Side-chain swaps in a minibinder against a RES domain-containing protein

The target is a RES domain-containing protein from a Gammaproteobacteria bacterium.

Target sequence: MWHAPVVLLWRLYRQAHGPGLDGAGGLHAAGRWHELGSPVVYFGASAAIVVLEKLAHINPDALPIDLILTRFEADISAEELTDFDGLHDLTQTRARGEQFLKAKNACVLCVPSIVLPEEHNLVFNPLHPDASKLQPVHHRSFTFDGRLLQGHASPASLRGSGAGERARGFGYGCNLT

Starting binder: MPLTPEELRQALRNLFIDKYGGPEPPEDVELSPAAVIEILREEGLLTEEFYEEHREALEEMGVTLEDVRR

Folding the sequences together gives this model.
Amino acid sequence: MWHAPVVLLWRLYRQAHGPGLDGAGGLHAAGRWHELGSPVVYFGASAAIVVLEKLAHINPDALPIDLILTRFEADISAEELTDFDGLHDLTQTRARGEQFLKAKNACVLCVPSIVLPEEHNLVFNPLHPDASKLQPVHHRSFTFDGRLLQGHASPASLRGSGAGERARGFGYGCNLT
Amino acid sequence: MPLTPEELRQALRNLFIDKYGGPEPPEDVELSPAAVIEILREEGLLTEEFYEEHREALEEMGVTLEDVRR
């Protein structure tokens, strides 16, 4: 596994709840890359993927007004998910994430986003010895551009152009600085 | 107007993700019964009236009438 000098991690969260860096949510629910009972924090590898994933599931009738977009940086180890073809099978993704969390060989696991697999999420282990190196370095209030909230794509005009498709998104999606 | 069972499940998942965050689809989230109870309590919906209205879905999620009455 190659280790970049600094990992950039992005999170969009409500100010009222904070960034949840202890991973307490994993104690209360299973997710795509963890089983119920495992502390874990999910980040996006870019601001864009975090925003896109939030937009994909936003309820426009109950839009939070206190969203905070924060960039974190850490000199931590990252494992890149390779040779994995179970992305759409929650049994396999959960098993793989639990393996990562238990092994503690790296602080984050870089995985494809299910929403846009050319982009990546970072599965952060708050129990890894280096987890305390995670530092917020920039934050701001976040508001969706109103054009994104109109909620409608013209069916014909947005039929996936395919222009952004890549055969090699691996290093692209985990851009470490 | 009463939510369907699937609408209720999705609303609970969305509230959970809103609180605990993370870039993950709500459909991937599987809540424990304790998490469902706490979300309902925070929303002021942990009541016998709400439970009876949504009994089938809440029982399927592991919530009992006893949990509501505590």

All structures here are computer models, and their effects on binding are predicted, not measured.

1. The first mutant changes tyrosine 51 to phenylalanine, at a third-helix position with no steady target contact. Following this swap, the binder is predicted to bind about as strongly as before. Phe51 also stays clear of the target, so the hydroxyl probably contributes little. The starting design remains the running best.

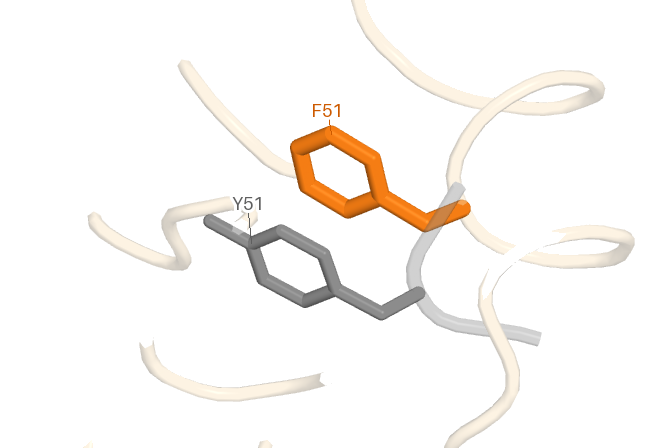
Tyrosine 51 to phenylalanine, with no target residue close enough to draw; close-ups show old side chains in gray, new ones in orange and target residues in blue. These views use one predicted model apiece and draw its polar contacts as dashes; a bond that most other predictions lack is treated as absent in the text.

2. Two loop swaps come together: aspartate 28 to serine and serine 32 to threonine. Asp28 forms a salt bridge with target Arg32, rests against Leu90 and hydrogen-bonds through backbone to Arg94. Ser32 hydrogen-bonds to the target's His28 backbone and touches Leu36. If these swaps go ahead, the running best is expected to be the better binder, so it stays. The hydrogen bonds survive, but the salt bridge goes, and binder Ala35 loses target His28 as Thr32 settles against it. Either swap could be responsible.

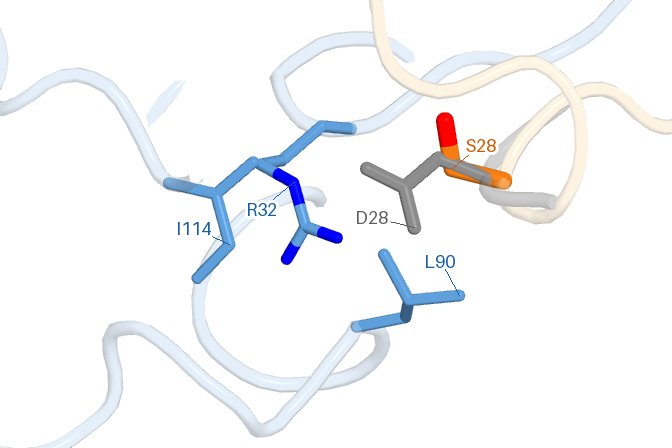
Aspartate 28 to serine, with target Arg32, Leu90 and Ile114.

3. Next come glutamate 24 to phenylalanine and glutamate 27 to asparagine, both in the loop. Glu24 only grazes target Gly31, Tyr42, Glu53 and His57, while Glu27 has no steady partner. The prediction is essentially no change in affinity. Phe24 lies against target His34 and Tyr42, and binder Glu43 pairs with target Arg159, apparently without net benefit. Neither swap is kept.

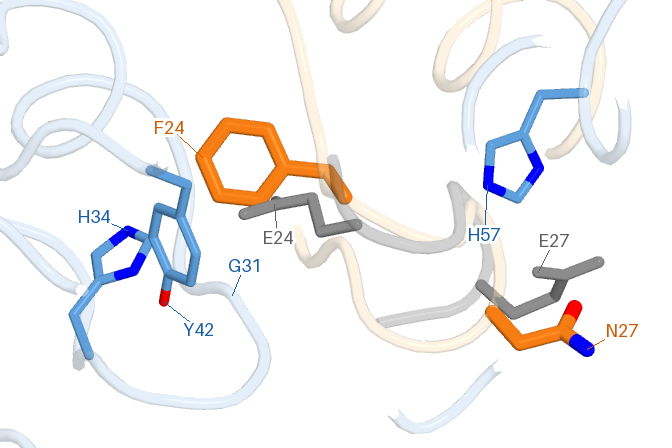
Glutamate 24 to phenylalanine and glutamate 27 to asparagine, with target Gly31, His34, Tyr42 and His57.

4. This mutant combines aspartate 28 to methionine with glutamate 30 to isoleucine. Asp28 pairs with target Arg32, while Glu30 pairs with Arg94 and makes a backbone hydrogen bond to Ala30. It would seem that the swaps leave predicted affinity far lower, and they are dropped. The model finds no reliable binding arrangement, so new contacts cannot be read. Removing both acids from an arginine-rich patch is a plausible cause.

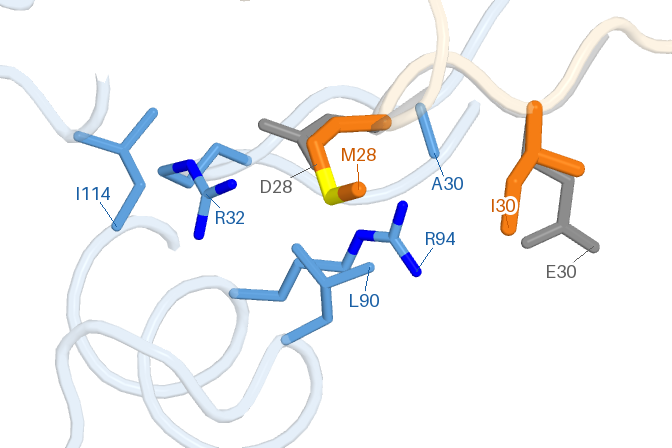
Aspartate 28 to methionine and glutamate 30 to isoleucine, with target Arg32, Leu90 and Arg94.

5. Here the swaps are phenylalanine 16 to tyrosine and aspartate 28 to tryptophan. Phe16, in the first helix, sits against target Gly25, His28 and Ala29, and Asp28 still pairs with Arg32. Following these swaps, modelled binding is weaker, and both are discarded. Tyr16 adds a hydrogen bond to the target's Gly25 backbone and Trp28 reaches Ile114, but the salt bridge disappears and binder Tyr20 loses target His28. The added bulk may disturb the fit at either site.

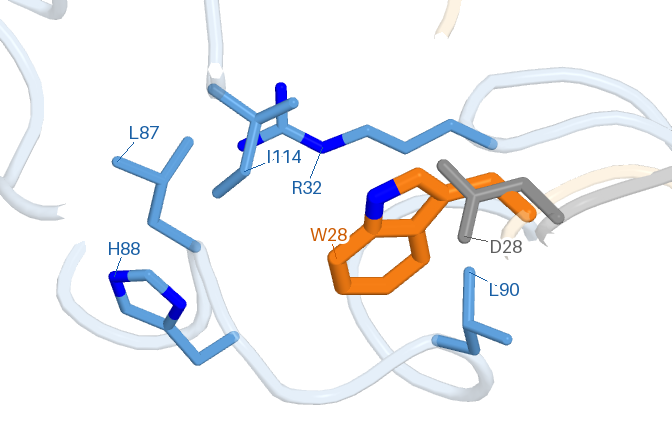
Aspartate 28 to tryptophan, with target Arg32, Leu90 and Ile114.

6. Proline 26 to glycine alters a loop residue resting on target His57, and glutamate 38 to alanine alters a second-helix residue without steady target contact. With both, the running best is predicted to be roughly matched, and it stays. The binder shifts, Gly26 makes a backbone hydrogen bond to His57, and binder Asp18 loses its salt bridge to target Lys54. The gains and losses may cancel.

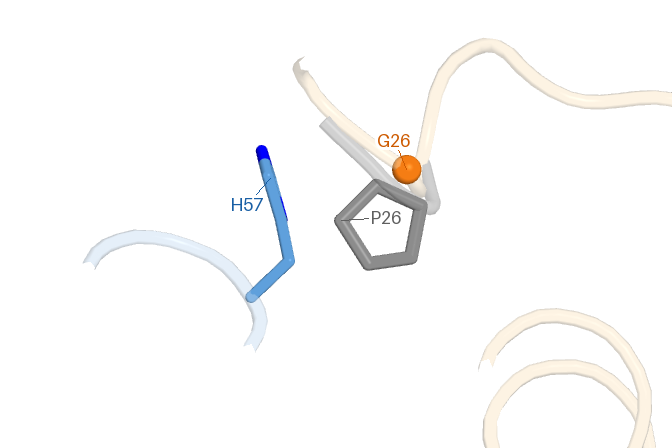
Proline 26 to glycine beside target His57, with the old binder overlaid on the new pose.

7. This mutant pairs glutamate 27 to tyrosine with glutamate 30 to phenylalanine. Glu27 has no steady partner, whereas Glu30 holds target Ala30 and Arg94. The computed result is a large loss in affinity, so neither is kept. The binder shifts and Tyr27 hydrogen-bonds to target Arg32, but Phe30 merely brushes His28 and Ala29. Both mutants lacking Glu30 fare badly, suggesting that its acid anchors the loop, though neither changes it alone.

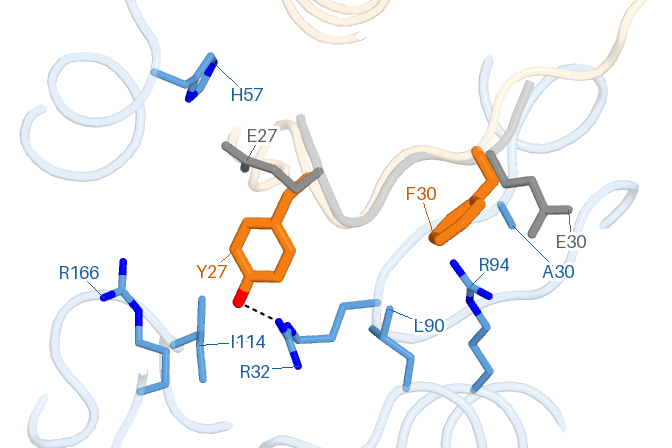
Glutamate 27 to tyrosine and glutamate 30 to phenylalanine, with target Ala30, Arg32 and Arg94.

8. The swaps are leucine 15 to glutamate in the first helix and glutamate 43 to histidine in the second. Neither old residue touches the target steadily. It would seem that they leave predicted affinity higher, and this mutant becomes the running best. The new residues have no steady partners either. Binder Pro25 gains target His57, while binder Asp18 loses its salt bridge to Lys54. These contacts do not clearly explain the gain.

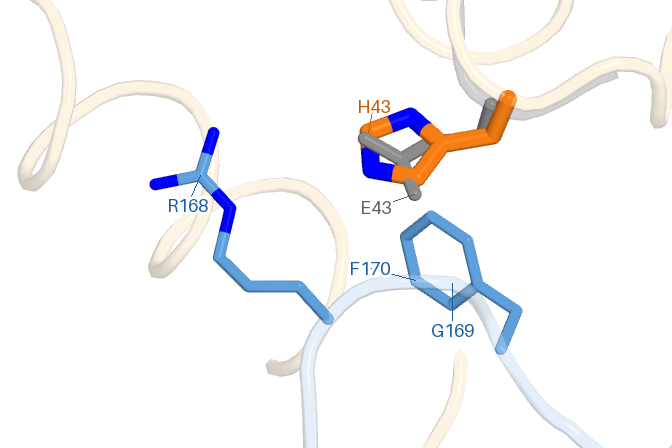
Glutamate 43 to histidine near target Arg168, Gly169 and Phe170, with the old binder overlaid on the new pose.

9. Leucine 31 to glutamine changes a loop residue that only skims target His28 and Ala29. Following this swap, the binder is predicted to bind far more weakly, so leucine stays. No trustworthy pose emerges, leaving the reason uncertain. Leucine's hydrophobic side chain may brace the loop so that its neighbours, Glu30 and Ser32, can meet the target.

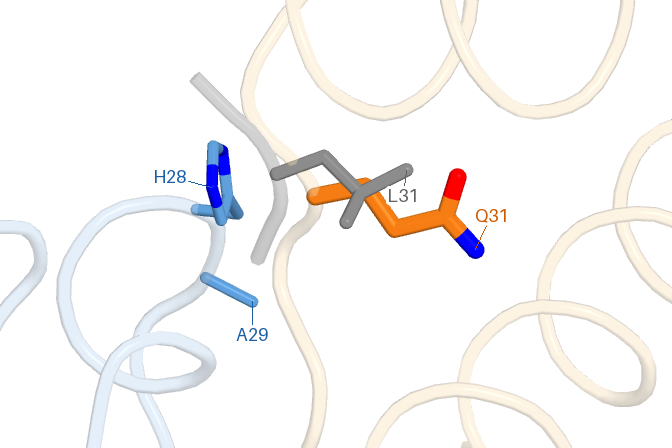
Leucine 31 to glutamine, with target His28 and Ala29.

10. Lysine 19 to arginine changes a first-helix residue lying against target His17. If it goes ahead, the running best is expected to be about matched, so the swap is left out. Arg19 keeps that contact, although binder Ala35 loses target His28. Either long, basic side chain seems to serve.

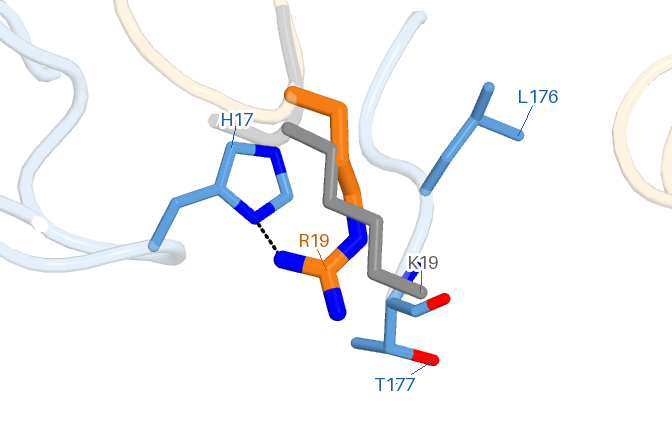
Lysine 19 to arginine, with target His17, Leu176 and Thr177.

11. Aspartate 28 to tyrosine revisits the partner of target Arg32, alongside leucine 45 to valine at a loop position without steady target contact. The prediction is no real change in affinity, and neither is kept. Tyr28 retains the backbone bond to target Arg94 and lies against Arg32, Leu90 and Ile114. The salt bridge therefore looks replaceable, perhaps by ring packing, although the earlier tryptophan mutant makes similar contacts and fares worse with its different companion swap.

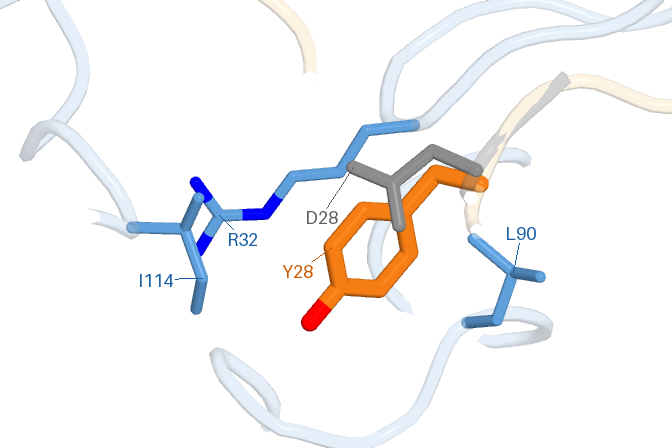
Aspartate 28 to tyrosine, with target Arg32, Leu90 and Ile114.

12. Tyrosine 20 to leucine changes a first-helix residue that covers target Ala24, Gly25 and His28 and hydrogen-bonds through backbone to Arg11. It would seem that this leaves modelled affinity much lower, so tyrosine stays. The binder shifts, and Leu20 keeps the Arg11 bond but packs against Gly25 alone. Leucine probably lacks the reach and flat face needed to cover this helical surface.

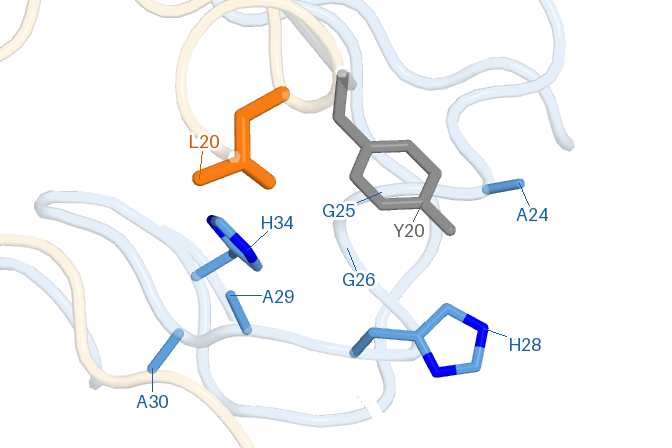
Tyrosine 20 to leucine, with target Ala24, Gly25 and His28.

13. Glutamate 24 to glutamine changes a loop residue that now just grazes target Glu53. Following this swap, predicted binding is stronger, making this the running best. Gln24 rests on target Tyr42 and hydrogen-bonds to the Arg32 backbone. Removing a negative charge near Glu53 may help, but the phenylalanine mutant does that too without gaining, so the amide's ability to donate a hydrogen bond may also matter.

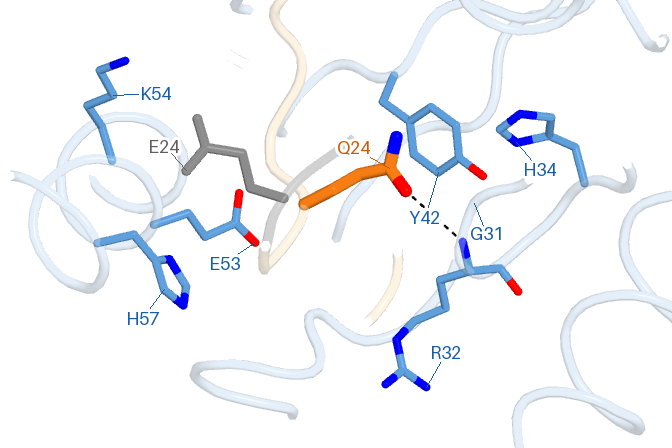
Glutamate 24 to glutamine, with target Arg32, Tyr42 and Glu53.

14. This mutant combines methionine 1 to glycine and glycine 22 to serine. Met1 brushes target Gly160, and Gly22, in the loop, brushes Arg11 and Tyr42. With both swaps, the running best is predicted to be roughly equalled, and it stays. Gly1 has no steady contact and Ser22 only skims target Arg11, so little seems at stake.

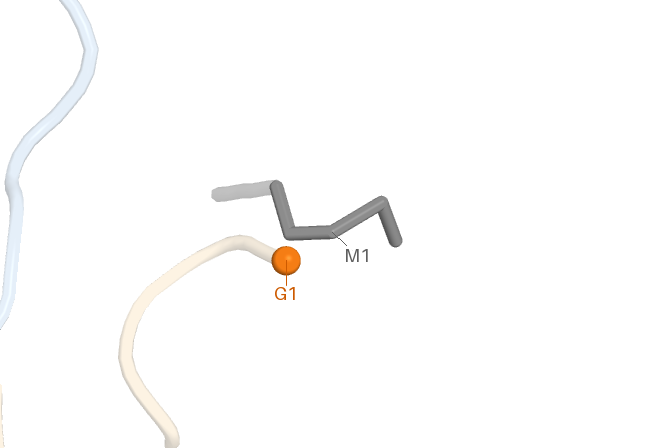
Methionine 1 to glycine, with no target residue close enough to draw.

15. Asparagine 14 to isoleucine and alanine 34 to glutamate fall in the first and second helices, where neither old residue has a steady target partner. The computed result is a gain in affinity, and both join the running best. Ile14 lightly touches target His57, Glu34 makes no steady contact, and binder Asp18 now packs against its salt-bridge partner, target Arg14. The first helix may sit better, but these small changes explain little and neither swap can be credited alone.

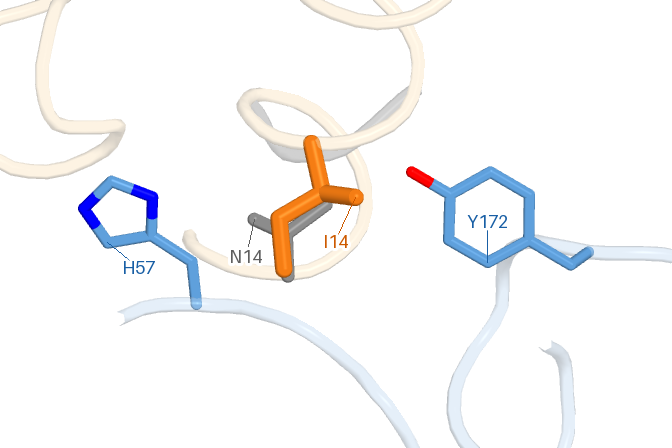
Asparagine 14 to isoleucine, with target His57 and Tyr172.

16. The swaps here are phenylalanine 16 to threonine and glutamine 24 to tyrosine. Phe16 covers target Gly25, His28 and Ala29, while Gln24 rests on Tyr42. It would seem that they leave predicted affinity far lower, and both are dropped. Tyr24 contacts target Gly31 and Tyr42, but Thr16 scarcely reaches Ala29. Binder Asp18 trades target Arg14 for Lys54, and Tyr20 loses target Ala24. Losing the Phe16 ring is the likelier cause, since an aromatic at 24 is tolerated in the third mutant.

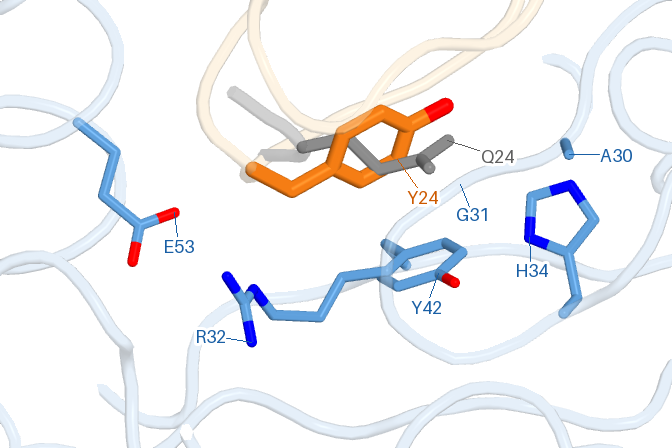
Glutamine 24 to tyrosine, with target Gly31, Arg32 and Tyr42.

17. Glycine 21 to valine and proline 23 to glutamine both alter the loop. Gly21 grazes target Arg11, and Pro23 nestles against Tyr42, Phe43 and Glu53. Following these swaps, modelled binding is much weaker, so neither is kept. Val21 gains a backbone bond to target Arg11 and touches Gly25, while Gln23 exchanges Glu53 for Val50. Binder Asp18 again trades target Arg14 for Lys54, and Tyr20 loses target Ala24. Glycine and proline favor distinctive backbone shapes, so either replacement could distort the loop.

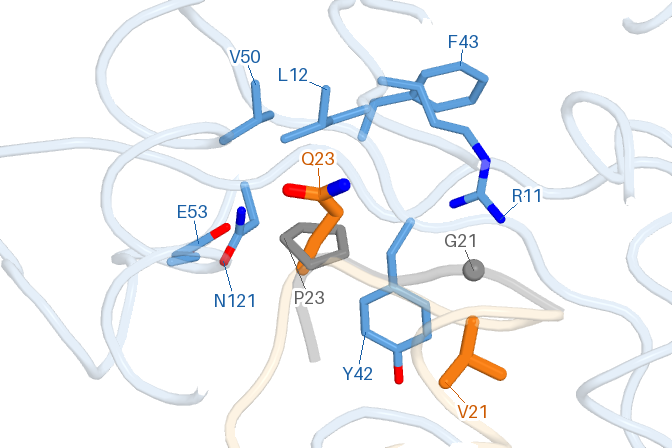
Glycine 21 to valine and proline 23 to glutamine, with target Arg11, Tyr42, Phe43, Val50 and Glu53.

The best design overall is mutant 15, carrying Ile14, Glu15, Gln24, Glu34 and His43. It is predicted to bind far better than the start, with a confidently modelled interface.

Final binder: MPLTPEELRQALRIEFIDKYGGPQPPEDVELSPEAVIEILREHGLLTEEFYEEHREALEEMGVTLEDVRR

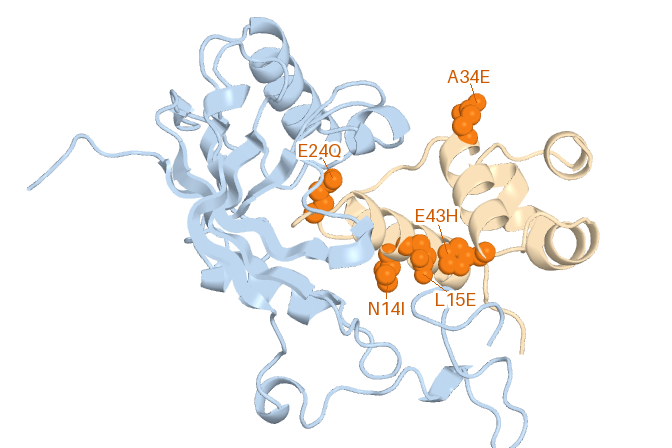
The final complex, with the target in pale blue, the binder in pale orange and side chains that differ from the start as orange spheres.

For this target, the predictions favor an interface carried by the binder's first helix and the following loop. In the helix, they favor rings at 16 and 20 over target Gly25 and His28, with Asp18 facing target Arg14 and lysine or arginine at 19. In the loop, they favor Gly21 followed by Pro23 against target Tyr42 and Phe43, an acid at 30 for target Arg94, hydrophobic Leu31, and Ser32 bonding to the target's His28 backbone. Position 28 accepts aspartate or tyrosine beside target Arg32. Glutamine at 24 is the only gain traced to a single swap, although its hydrogen bond does not persist in the final model.

The predictions argue against shrinking the aromatics, making position 31 polar, putting a hydrophobic residue at 30, or replacing Gly21 and Pro23 together. Only the warnings about Tyr20 and Leu31 rest on single swaps; the others are inferred from pairs.